The target was an EF hand domain-containing protein from Hexamita inflata.

Target sequence: MKARTNTDEKCIQIFQRFDVQNQNQIDKSSSIQAFSQLNLLVGNHLDALMQIICTGQYITTQEFVQLAYVFDVADLSDQTMILYCVADEQRQGQLTKQNVVNLLQKLGFKMKNGNLGDLVEYYCQEAKIDLQTFGKLIEFLVQE

Starting nanobody, numbered sequentially along the chain: EVQLVESGGGLVQAGGSLRLSCVASGITISRRALAWYRQPPGNERDWVATIAPYGTYYADSVKGRFTVSRDNAKNTLYLQMNSLEPEDTATYYCWDVYLLIWGQGTLVTVSS

All structures and outcomes here were computed rather than measured, and real binding may differ.

With Y98W, the binder was predicted to bind far more loosely than the incumbent (the best design so far, here the starting one). Tyr98 in CDR3 had hydrogen-bonded to target Gln79 and Thr80 and nestled against Leu83, Ile138, Val142 and Gln143. Tryptophan is bulkier and lacks the hydroxyl, which may explain why the variant could not be placed reliably.

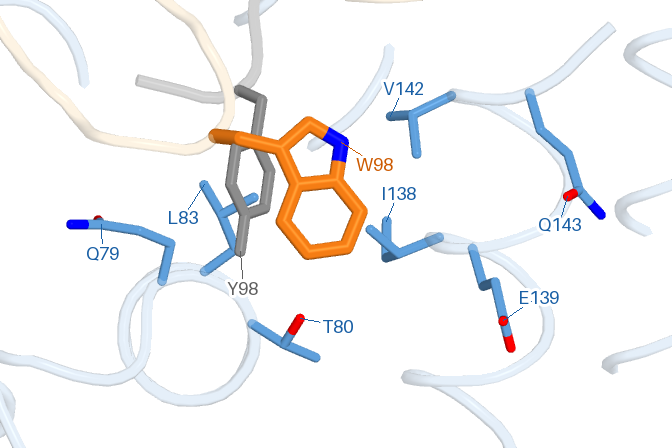
Y98W, with the old side chain in gray, the new one in orange, and target residues including Gln79, Thr80 and Val142 in blue. In every panel, a dashed line is a polar contact in that particular model; the text goes by what most predictions agree on, which may be fewer bonds.

With V97I/L100F in place, the binder was predicted to underperform the incumbent badly. In CDR3, Val97 had rested on target Leu107 and Phe109, and Leu100 on Ile52 and Leu83. Both replacements added bulk, but the pose became uncertain and neither could be singled out.

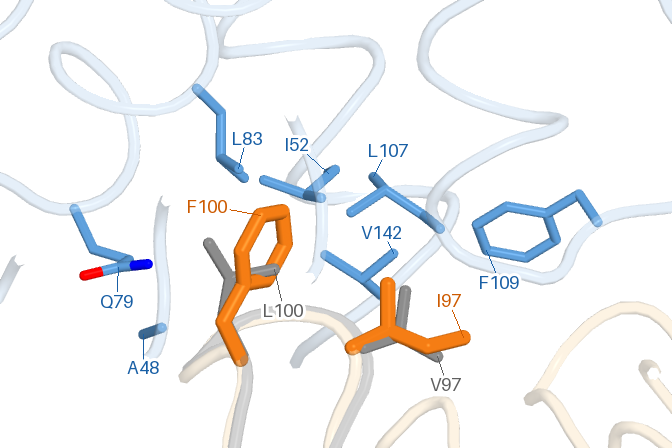
V97I/L100F laid onto the earlier pose, near target Ile52, Leu83, Leu107 and Phe109.

With R31K, the modelled binder held the target about as firmly. Arg31 in CDR1 had only grazed target Gln143 and Glu144, and lysine kept both the positive charge and the marginal role. The incumbent stayed.

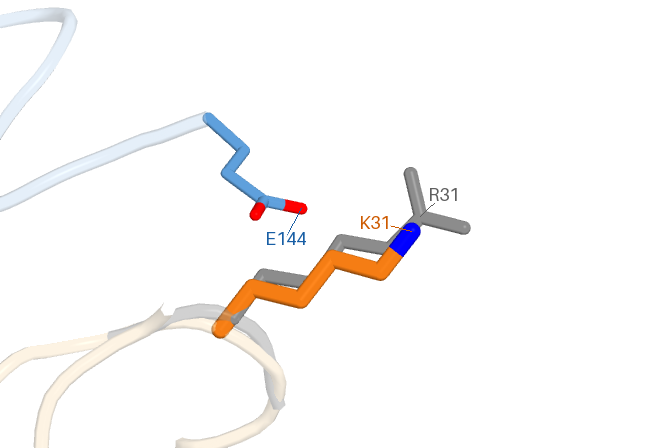
R31K beside target Glu144.

When L100V was introduced, the computed verdict for binding was severe impairment, with no dependable pose. Valine is shorter and branches close to the backbone, so it probably could not cover target Ile52 and Leu83 as the CDR3 leucine had.

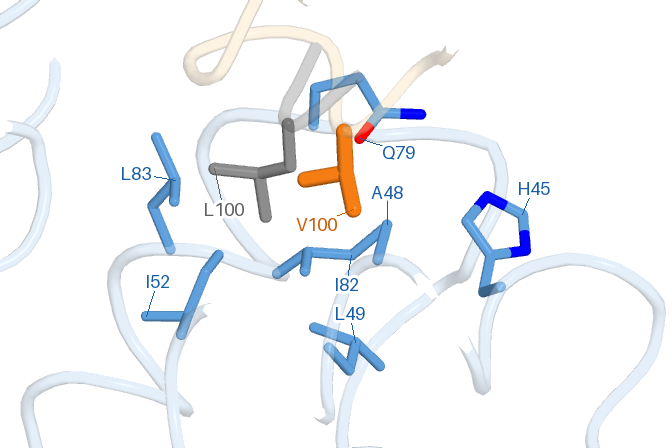
L100V among target Ala48, Ile52 and Leu83.

Carrying Y54V/V97I, the binder was expected to bind far more readily, and this variant became the incumbent. In CDR2, Val54 kept tyrosine's contacts with target Phe140 and Leu141 but gave up Phe109, while Ile97 remained on Leu107 and Phe109. Binder Thr50, Ala52 and Tyr57 gained contacts with target Gly108, Phe109 and Met111, respectively. A smaller residue at 54 may have let CDR2 settle closer, though neither replacement was tested alone.

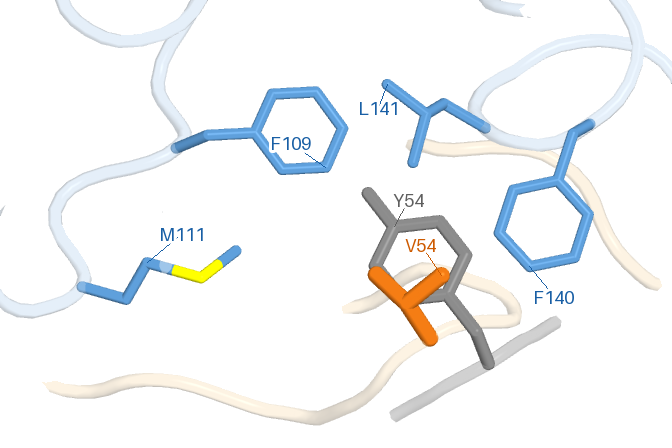
Y54V near target Phe109, Met111, Phe140 and Leu141.

P53L left predicted binding flat against the incumbent and was not kept. Pro53 in CDR2 had leaned on target Leu141, whereas leucine merely brushed Phe140 and Glu144. Its extra hydrophobic surface apparently found little to cover.

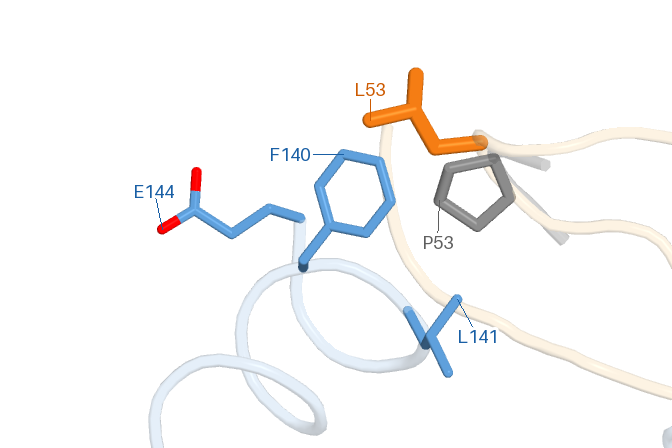
P53L near target Phe140, Leu141 and Glu144.

With Y57F, the binder was predicted to bind much like the incumbent, which stayed. Either ring at this CDR2 position lay against target Met111, suggesting that the hydroxyl contributed little.

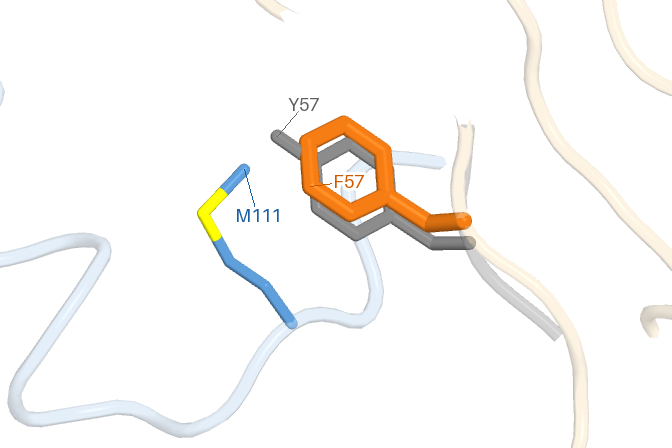
Y57F beside target Met111.

With A33L in place, the binder fell far short of the incumbent in the prediction. Ala33 in CDR1 had fitted against target Phe109 and Val142. The variant had no trustworthy pose, plausibly because that space had room for a methyl group but not for leucine.

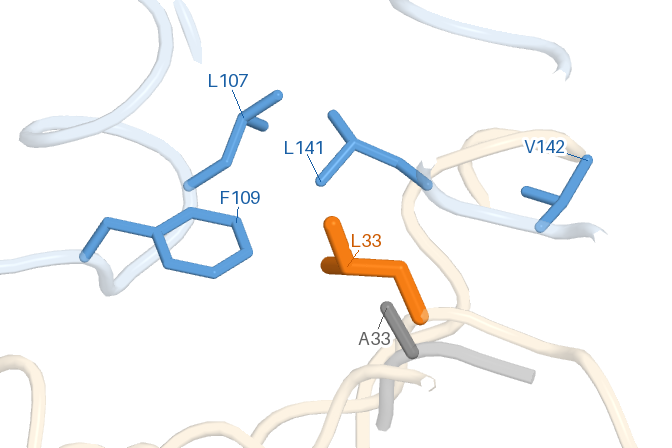
A33L among target Leu107, Phe109, Leu141 and Val142.

With T50D, the modelled binder held the target much less firmly. Thr50 in CDR2 had touched target Gly108 and hydrogen-bonded to its backbone, while aspartate bonded to the backbone of Lys110 instead. A charged carboxylate is costly to strip of water and cannot donate a hydrogen bond as threonine can, so this was probably a poor trade.

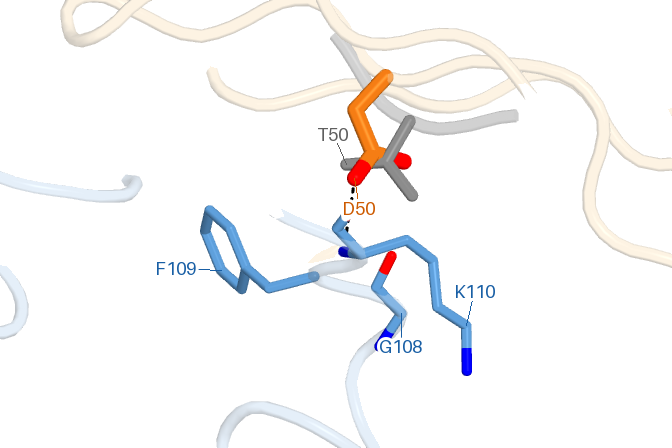
T50D beside target Gly108, Phe109 and Lys110.

When I97V/Y98W was introduced, the computed verdict was a large impairment. Binder Ile97 had covered target Leu107 and Phe109, and Tyr98 had kept its hydrogen bonds to Gln79 and Thr80. No convincing pose emerged, as with Y98W alone, so tryptophan was the likelier cause, although the return to valine may have contributed.

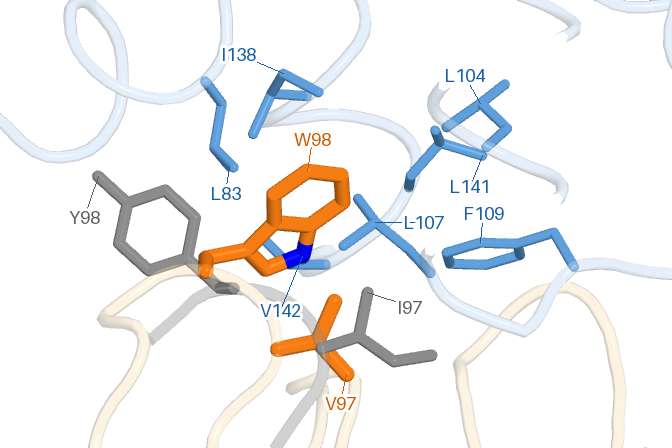
I97V/Y98W near target Leu83, Leu107, Phe109 and Val142.

Carrying P53R, the binder was expected to bind more readily, and the variant took over as incumbent. Arg53 lay against target Phe140, whereas proline had met Leu141. Binder Ala33 regained a backbone-to-backbone hydrogen bond with target Val142, present in the starting design, and Ile97 also reached Val142. Arginine may have suited the target's acidic C-terminal end, but no salt bridge appeared. Since leucine had made no difference, simply removing proline seemed insufficient.

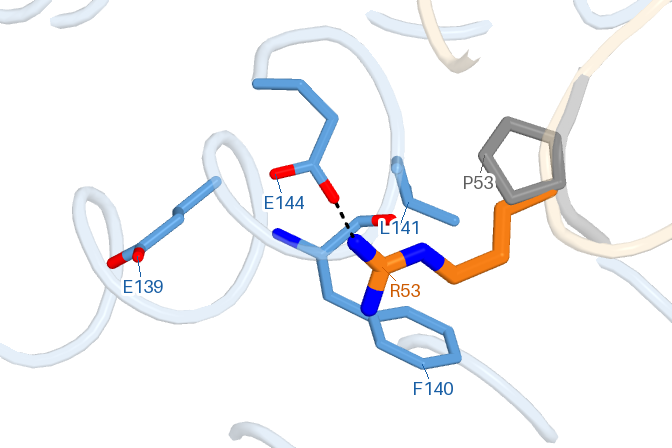
P53R near target Glu139, Phe140, Leu141 and Glu144.

R32K left computed binding level with the incumbent and was dropped. Both basic side chains at this CDR1 position only skimmed target Val142, so little was at stake.

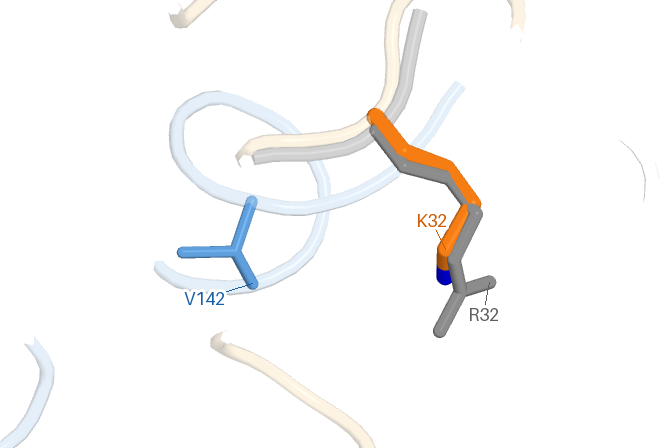
R32K beside target Val142.

With V54D, the binder was predicted to bind far more loosely. Val54 had sat against target Phe140 and Leu141, but aspartate made only faint contact with Phe109, Leu116 and Leu141. Binder Tyr57 shifted off target Met111, and Trp95 lost its hydrogen bond to the backbone of target Leu107. This hydrophobic patch seemed to tolerate charge poorly.

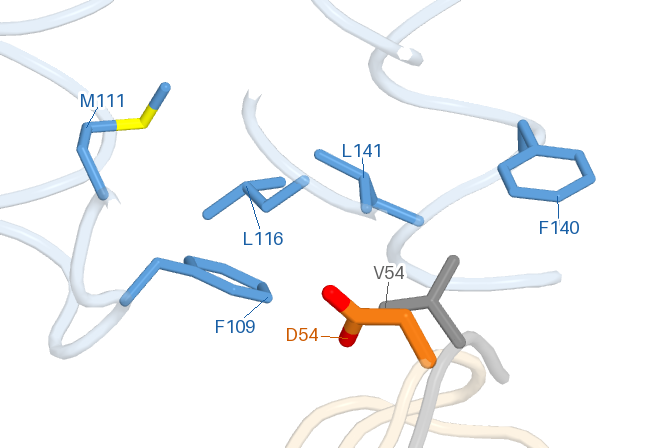
V54D among target Phe109, Leu116, Phe140 and Leu141.

With Y98I in place, the binder was predicted to trail the incumbent by a wide margin. Isoleucine retained only target Val142 from tyrosine's partners, and the hydrogen bonds to Gln79 and Thr80 disappeared. Binder Ala33 and Trp95 also lost their hydrogen bonds to the target, although Arg53 gained one. Hydrophobicity alone apparently could not replace tyrosine's reach and hydroxyl.

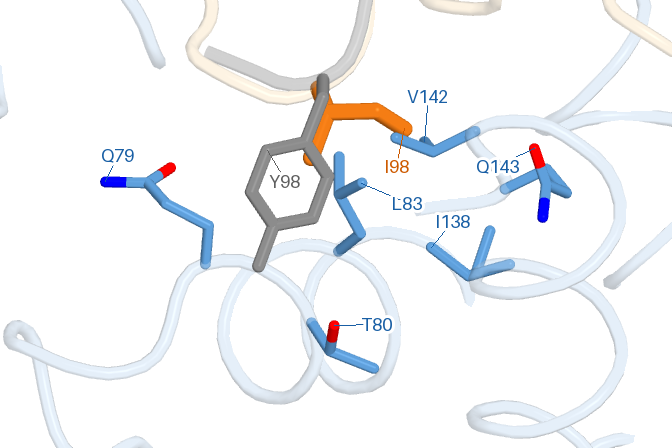
Y98I among target Gln79, Thr80, Leu83 and Val142.

With L99I, the modelled binder held the target less firmly. Both isomers at this CDR3 position were only in glancing contact with target Gln79, while binder Ala33 lost touch with target Phe109. The contacts did not clearly explain the decline.

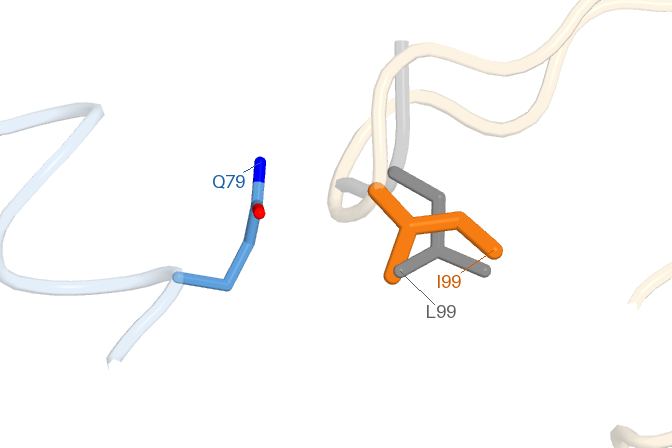
L99I beside target Gln79.

When T50D/L99K was introduced, the computed verdict was again heavy impairment. Asp50 once more traded the hydrogen bond to target Gly108 for one to Lys110. Lys99 met target Gln79 more fully than leucine had, and binder Tyr98 gained a hydrogen bond to target Gln143. T50D had done comparable harm alone, so lysine's own effect remained unclear.

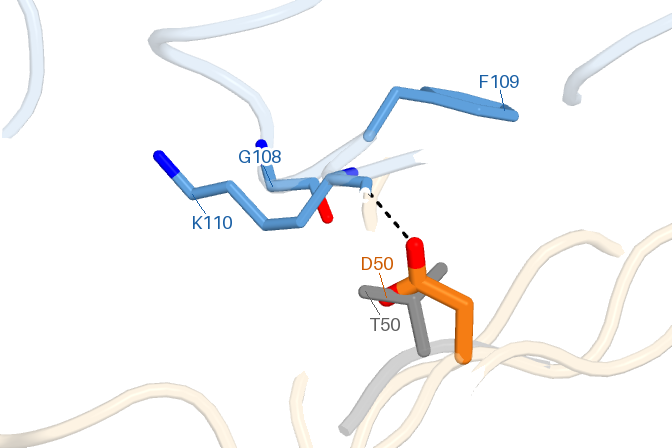
T50D beside target Gly108, Phe109 and Lys110.

Carrying I97M, the binder was expected to bind more readily, and the variant replaced the incumbent. Methionine kept target Leu107 and Phe109 and exchanged Val142 for Gly108. Binder Leu99 drew closer to target Gln79, while Ala33 lost its contact with Phe109. A flexible, unbranched side chain may have followed this stretch of the target better.

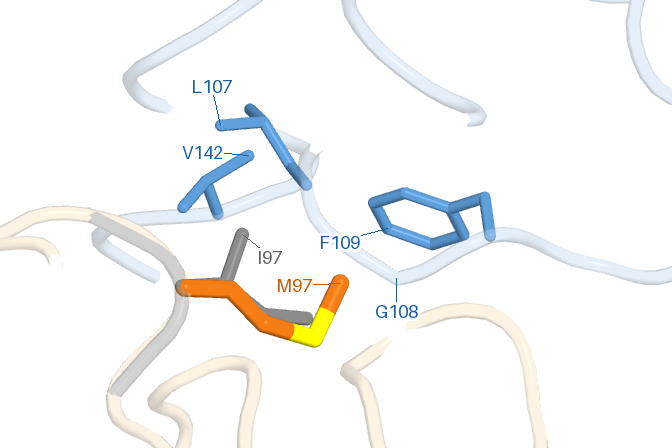
I97M near target Leu107, Gly108, Phe109 and Val142.

That variant was the best overall. It differed from the start by P53R/Y54V/V97M, had a confidently modelled interface, and was predicted to bind far better.

Final sequence: EVQLVESGGGLVQAGGSLRLSCVASGITISRRALAWYRQPPGNERDWVATIARVGTYYADSVKGRFTVSRDNAKNTLYLQMNSLEPEDTATYYCWDMYLLIWGQGTLVTVSS

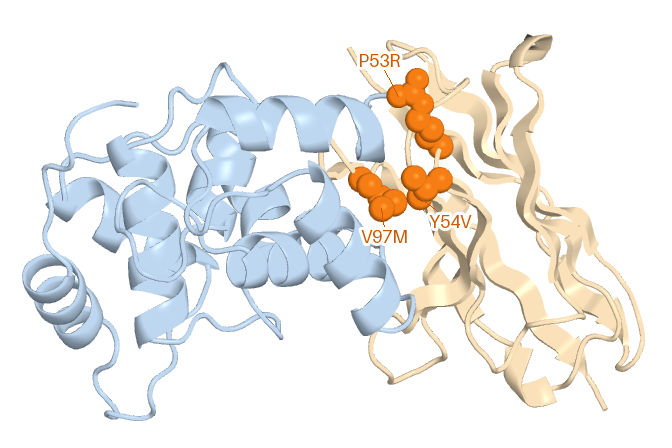
The final complex, with the target in pale blue, the binder in pale orange, and side chains that differ from the start as orange spheres.

The predictions favored a binder that covered the target's hydrophobic surface with closely fitted side chains and hydrogen-bonded to its backbone. In CDR3, they favored tyrosine at 98 for target Gln79, Thr80, Leu83, Ile138 and Val142, leucine at 100 for Ile52 and Leu83, and methionine at 97 for Leu107 through Phe109. Binder Trp95 and Trp102, never varied, added hydrogen bonds to target Leu107 and Gln51, respectively.

In the other loops, the preferred residues were a small alanine at 33 against target Val142, threonine at 50 for the Gly108 backbone, and a compact hydrophobic valine at 54 for Phe140 and Leu141. Arginine was favored at 53, where in the final model it touched target Phe140 and hydrogen-bonded to the Glu144 backbone. Binder positions 31, 32 and 57 tolerated conservative replacements. The changes to avoid, by these predictions, were aspartate at 50 or 54, leucine at 33, tryptophan or isoleucine at 98, isoleucine at 99, and valine or possibly phenylalanine at 100.